User: The target is Prefoldin subunit 4 from Drosophilinae: MALAQQYSNISEEVMEYLFDQKIRERDLIAEKEELKLRMNKIEEHLVLLQNRDDELTCMIAAGNLYQLSTVKLVREGLLASLTASMQPYLKLHRKLLRLQRHIREDHSVLYENLIRTPST
The starting minibinder is: MKKLSLADENYIIVDLKKNREYLVEFFDDGIIVTVFSADNPDEPERYTFEDREEAAEFLEDMLSQ

Structure prediction before any mutation:
Amino acid sequence: MALAQQYSNISEEVMEYLFDQKIRERDLIAEKEELKLRMNKIEEHLVLLQNRDDELTCMIAAGNLYQLSTVKLVREGLLASLTASMQPYLKLHRKLLRLQRHIREDHSVLYENLIRTPST
Amino acid sequence: MKKLSLADENYIIVDLKKNREYLVEFFDDGIIVTVFSADNPDEPERYTFEDREEAAEFLEDMLSQ
């Protein structure tokens, strides 16, 4: 095929680019899901604490560190943490949607170029 | 901060990393630690200890896993 060399060079660079985009998509999905999992864990703890006495002594364990507090303050802190996670989660979600749209647009351009490649 | 220090009163420890809560209850003749899994709260496990040192060692082991 007289155009094989031209297609070979473009195809290799394009395929590498598309592969890199799929890797980025995979990584964004994983990052978004990890954040959602942490948010879900906070919500589950809030359910367990909702019926405890506000004045009961409560600690959050963070590795070797323990912070002495009350159920009320810990509940309020967990709610604040959950609320503060909403904007980062939405940013990850929007970033993922933009990447997925870009990947679809790239595939559409590639398909149109393949169709427009003259056999005539 | 270092080792867990037990309070004079009942208290709860929240372990977000392991998705657990520990209710520590003090009685005249012992200590009961009730372990709640936040993802399975209907199946708490209870552990009984005669003194504070035993209960603290158990909690430190559980929290450090």
How does it sit?

Reply: Every structure and outcome here is a computer prediction, with no laboratory measurement behind it. The binder's first strand pairs with a target strand, binder I12 and V14 making backbone hydrogen bonds along target T57, M59 and A61. Binder E21, F36, A38 and P41 cover the neighboring helix around target H45 and L48, while binder M1, L4 and L63 meet target Y66.

User: Should V14->T with D39->G be considered a predicted gain-of-binding variant?

Reply: No, predicted binding is neutral. In the pairing strand, T14 keeps the backbone bond to target M59 but loses the one to A61. Loop residue 39 gives up a marginal touch on target E44, and binder A38 and P41 leave the helix, all at no evident cost.

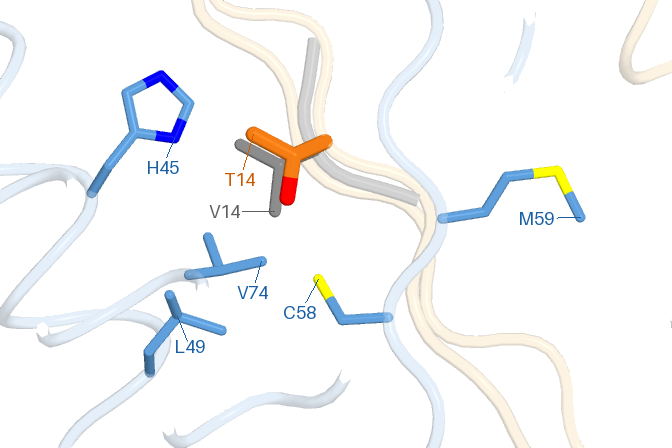
V14->T near target H45, L49, C58 and M59, with the old side chain gray, the new one orange and target residues blue. Only one of the repeated predictions is pictured each time, with dashes for its possible hydrogen bonds; the description keeps to bonds found in a majority of the models.

User: Would the E9->T, I12->V candidate be predicted to bind weaker than the baseline, or stronger?

Reply: Probably neither; they are predicted to be roughly equal. V12 retains isoleucine's backbone bonds and its contacts with target R52, L56 and C58, so the extra carbon seems dispensable. Loop position 9 only grazes target T57 either way.

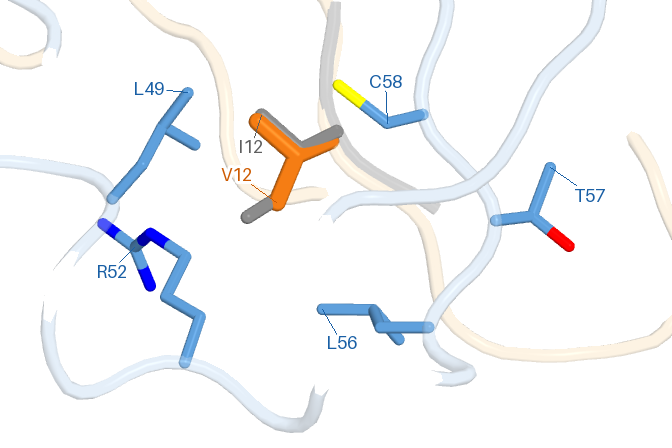
I12->V beside target R52, L56, T57 and C58.

User: Does I13->V with S37->L confer improved recognition of the target?

Reply: Yes, predicted recognition improves, and this becomes the baseline. The contacts do not readily explain it. I13 rests against target M59, whereas V13 only brushes M59 and A61, and position 37, in the third strand, has no lasting target contact as either residue. Binder V14 gains contact with target I60, but neither substitution can be credited alone.

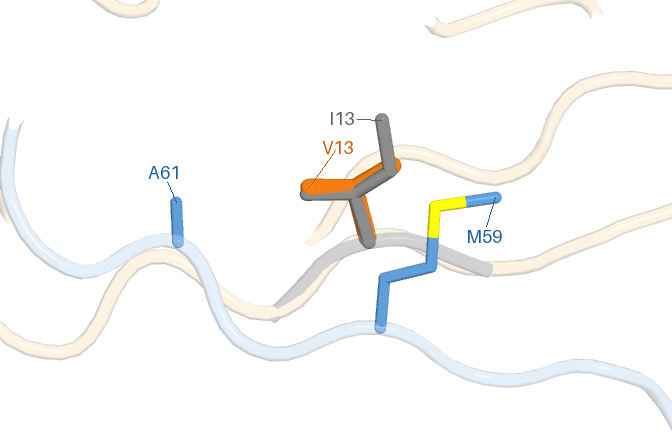
I13->V beside target M59 and A61.

User: Does L6->A with Y11->F strengthen the binder's modelled hold?

Reply: No, modelled binding stays roughly where it is. On the first strand, F11 keeps tyrosine's contact with target T57 but not M59. Loop residue 6 loses its faint touch on M59, and binder L4 leaves target Y66. These peripheral contacts appear to matter little.

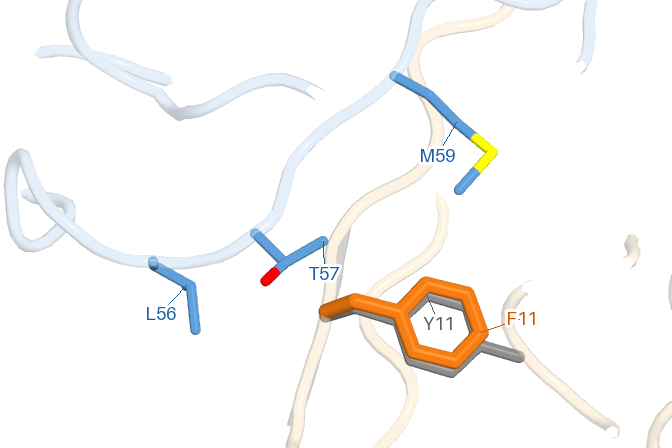
Y11->F beside target L56, T57 and M59.

User: Should L4->R, Y11->M and F36->Y together count as a predicted gain of binding?

Reply: No, the prediction is neutral. R4 drops leucine's contact with target Y66, but M11 covers T57 and M59 as tyrosine does, and Y36 still meets L48. Binder E21 trades its hydrogen bond to target H45 and contact with L49 for a salt bridge with R52, so gains and losses may cancel.

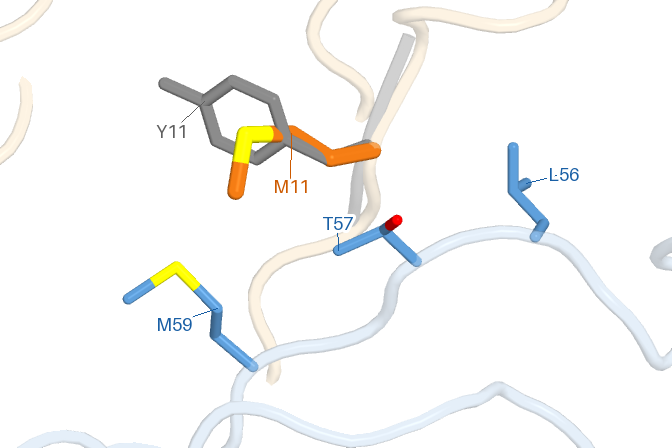
Y11->M beside target L56, T57 and M59.

User: Would V13->I with D15->A be expected to bind weaker or stronger?

Reply: Much weaker, most likely: the prediction finds no reliable placement for the binder. In the baseline these first-strand residues only skim the target, V13 at M59 and A61, and D15 at H45. Since the starting design accommodates I13, suspicion falls on losing the aspartate, which might support the binder's local shape, though this is not tested alone.

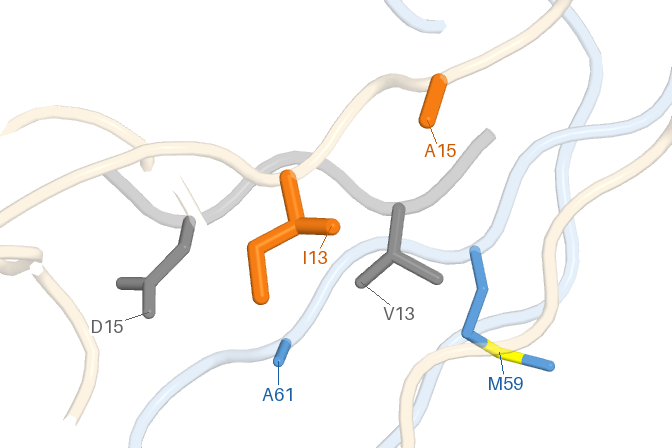
V13->I and D15->A, with target M59 and A61.

User: Does K2->D with Y11->F improve recognition?

Reply: No; predicted recognition is unaffected. Near the binder's tip, D2 loses lysine's contact with target N64, and binder L4 leaves target Y66. F11 keeps both T57 and M59 this time, again suggesting that the tyrosine hydroxyl is unnecessary.

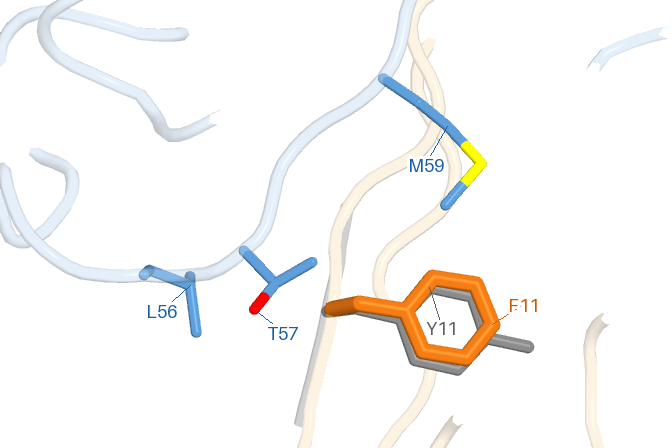
Y11->F against target L56, T57 and M59.

User: Does I12->R with V14->M strengthen the predicted hold?

Reply: No, predicted binding gets far weaker, with no trustworthy docking arrangement. Besides pairing backbones, baseline I12 nestles among target L49, R52, L56 and C58, and V14 against H45, L49 and I60. Arginine would bring a long, positive side chain near R52, and methionine adds length at a close-fitting site. Either could disrupt the pairing.

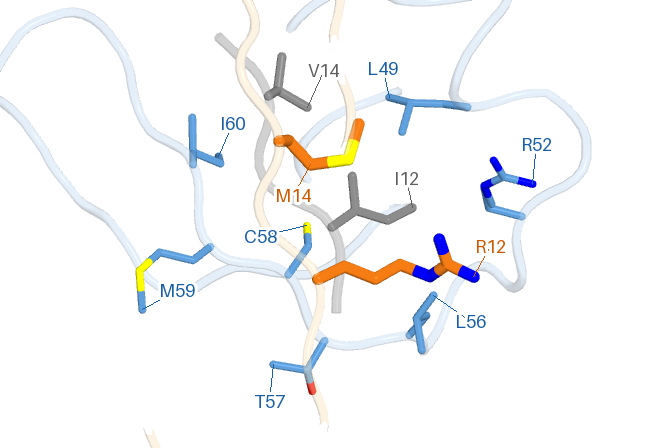
I12->R and V14->M, with target L49, R52, L56, C58 and I60.

User: Should I12->N with V14->L be considered a predicted gain-of-binding variant?

Reply: Yes, it is predicted to gain binding and becomes the baseline. Both positions keep their backbone bonds. N12 retains target L56 and C58 but releases L49 and R52, while L14 keeps H45 and swaps L49 and I60 for L48.

Binder L16 leaves target L78, meets I60 and forms a backbone bond with A61, and binder N19 reaches target E44. That extended pairing plausibly outweighs the contacts lost by binder L4 and Y11, though the credit belongs to the pair.

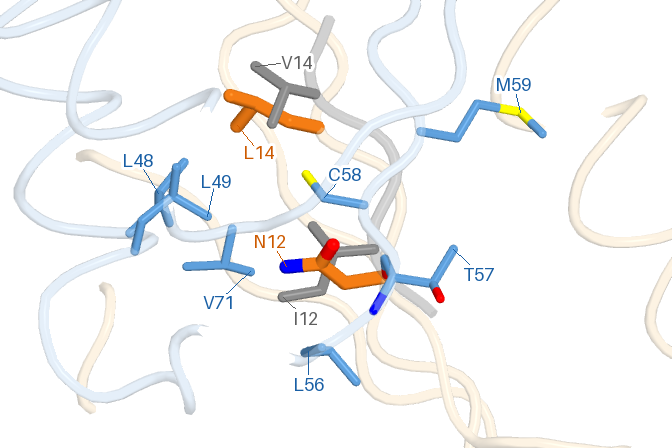
V14->L and I12->N, with target L48, L49, L56, C58 and M59.

User: Would the candidate with N12->V, N19->S and E21->L be predicted to bind weaker than that baseline, or stronger?

Reply: Stronger, most likely, according to the prediction, so all three are carried forward. V12, a good strand former, keeps the pairing and target C58 while releasing L56. In the second strand, S19 adds a predicted hydrogen bond to target K41 alongside those to E44 and H45. L21 gives up the salt bridge with R52 but still lies against L48 and R52, offering them a nonpolar surface.

Binder K17 also gains a backbone hydrogen bond to target K41, and binder P41 meets target V47. The broader grip on the helix may explain the joint gain.

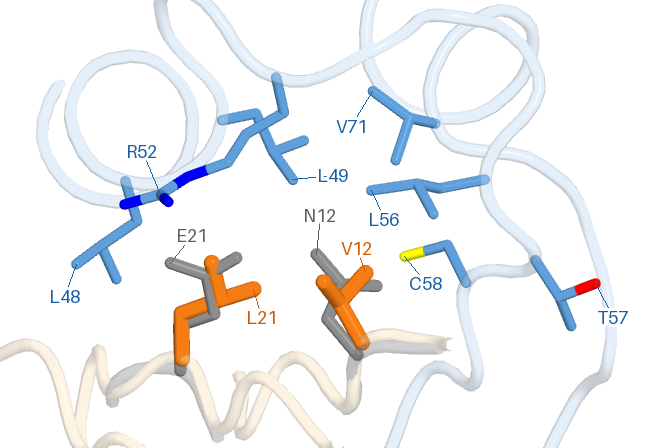
N12->V and E21->L, with target L48, R52, L56 and C58.

User: Does N10->K with F36->T confer improved recognition?

Reply: No; modelled recognition is unchanged. Loop residue K10 leans on target L56, which asparagine only grazes, and T36 contacts L48 where phenylalanine meets R52. An aromatic ring seems optional at 36.

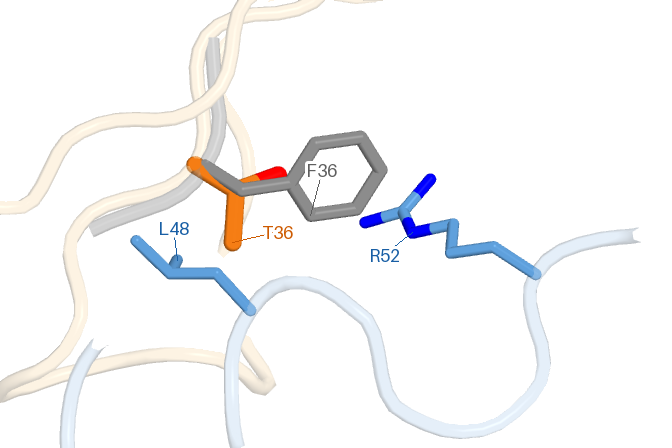
F36->T beside target L48 and R52.

User: Does N10->K with L63->R strengthen the modelled hold?

Reply: No, expected binding stays about level. K10 again meets target L56. On the binder's helix, L63 hardly reaches target A61 and Y66, whereas R63 contacts A61 and hydrogen-bonds to Y66 and the G63 backbone. Binder Y11 and V12 also regain target M59 and L56. Exposed hydrogen bonds compete with water, which may be why the additions bring no clear benefit.

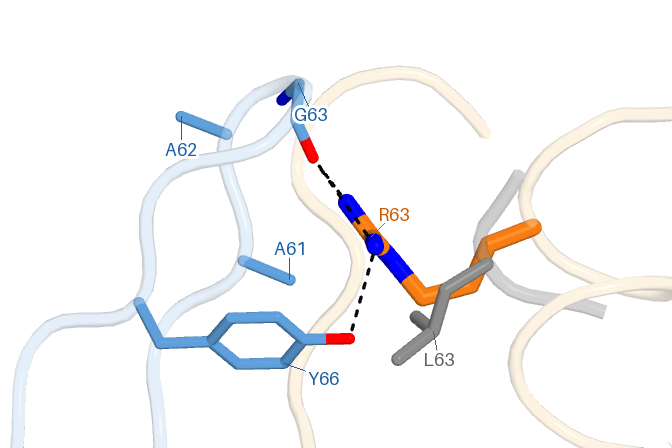
L63->R beside target A61, G63 and Y66.

User: Should L14->I with F36->K be considered a predicted gain of binding?

Reply: No, it is predicted to lose binding, and the baseline stands. I14 keeps leucine's contacts and adds target L49, C58 and I60. K36 meets L48 and hydrogen-bonds to the V47 backbone, but puts positive charge near R52. Binder L21 shifts from target R52 to L49, and binder S19 loses its packing against target E44. Repulsion or a shifted fit could be responsible; more contacts do not ensure a better design.

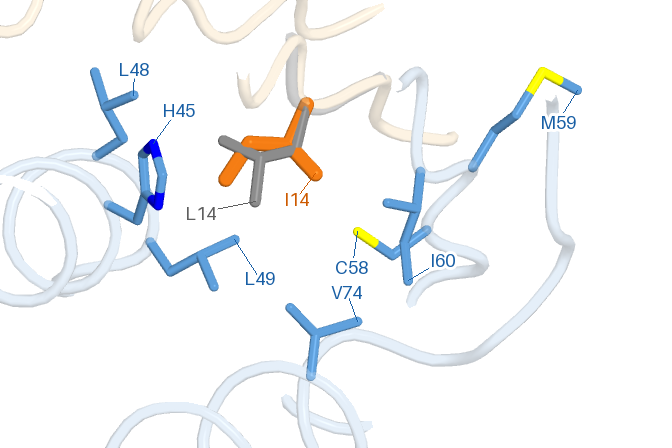
L14->I among target H45, L48, L49, C58 and I60.

User: Would L23->K with F36->T be expected to bind weaker or stronger?

Reply: Probably neither; the predictions are roughly equal. T36 again trades target R52 for L48. In the second strand, K23 replaces a leucine that just reaches R52, bringing like charges close without an evident penalty. Positive charge near R52 is therefore not always costly.

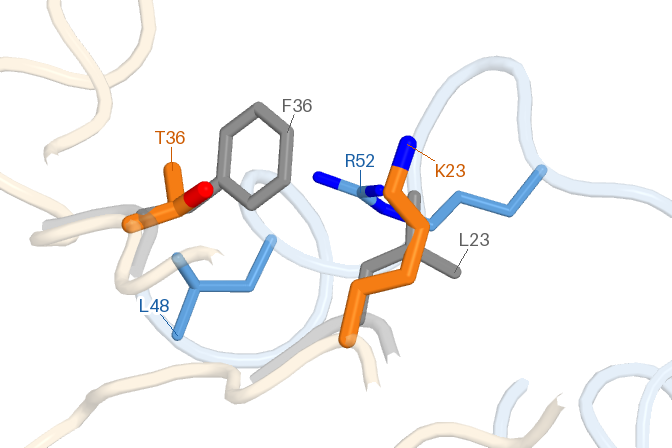
F36->T and L23->K, with target L48 and R52.

User: Do M1->I, V12->I and V13->P improve recognition?

Reply: No, predicted recognition worsens sharply, and the binder sits differently. I12 abandons the pairing with target T57 and M59 for a backbone hydrogen bond to R38 and contacts with V74, G77 and L78. P13 grazes R38 and Q67 instead of M59 and A61, and the previously free position 1 meets Y66. Earlier designs accommodate I12, so proline is the likeliest cause: it lacks an amide hydrogen and distorts strands.

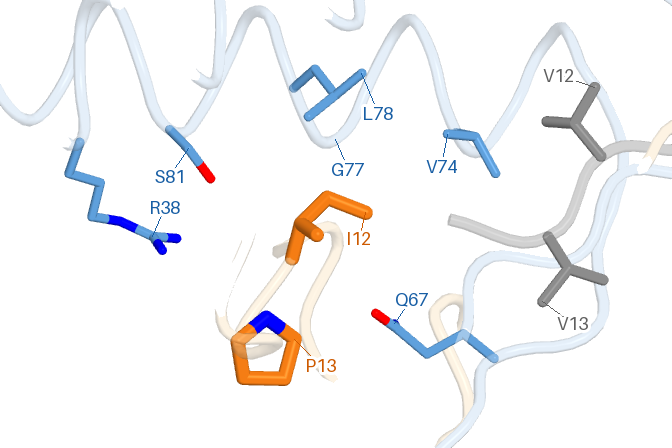
V12->I and V13->P, with target R38, Q67, V74 and L78 and the baseline binder overlaid on the candidate's pose.

User: Do Y11->F, R20->S and F36->T strengthen the computed hold?

Reply: No, computed binding stays roughly where it is. F11 keeps target T57, second-strand position 20 only brushes L48 as either residue, and T36 again moves from R52 to L48. All three positions appear tolerant.

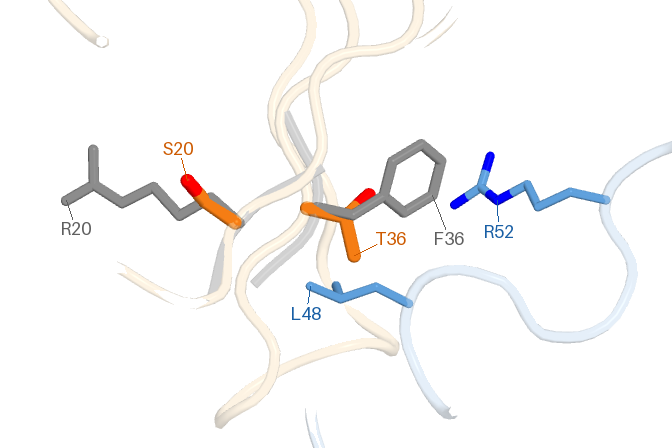
F36->T and R20->S, with target L48 and R52.

User: Which design comes out best?

Reply: The candidate that adds N12->V, N19->S and E21->L, which also carries I13->V, S37->L and V14->L. It is predicted to bind far better than the start, with a confidently modelled interface.
Its sequence is: MKKLSLADENYVVLDLKKSRLYLVEFFDDGIIVTVFLADNPDEPERYTFEDREEAAEFLEDMLSQ

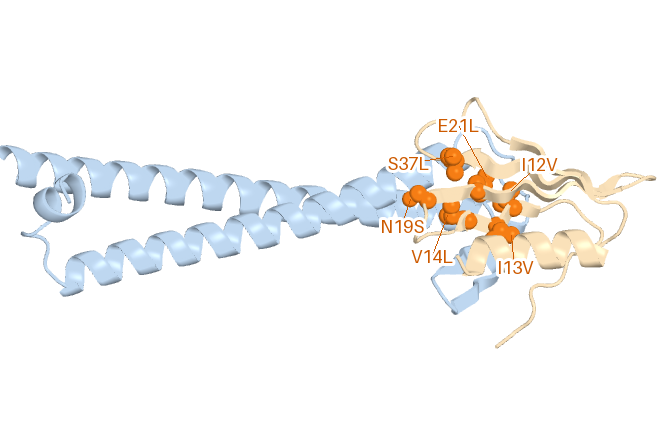
The final complex, with the target pale blue, the binder pale orange and side chains that differ from the start as orange spheres.

User: What does this target want from a binder?

Reply: The predictions favor an intact strand pairing with target T57, M59 and A61 through binder positions 12, 14 and 16. They favor a compact residue such as valine at 12, valine at 13, and leucines at 14 and 16 against target H45, L48 and I60. Along the target helix, they favor a small polar residue at binder 19 for K41, E44 and H45, and a nonpolar one at 21 for L48 and R52. These preferences come from combined substitutions.

Binder position 11 accepts several large hydrophobic residues, 36 accepts an aromatic or threonine, and extra contacts around target Y66 seem to add little. The combinations to avoid are those with proline at 13, arginine at 12 with methionine at 14, alanine at 15 with isoleucine at 13, and isoleucine at 14 with lysine at 36.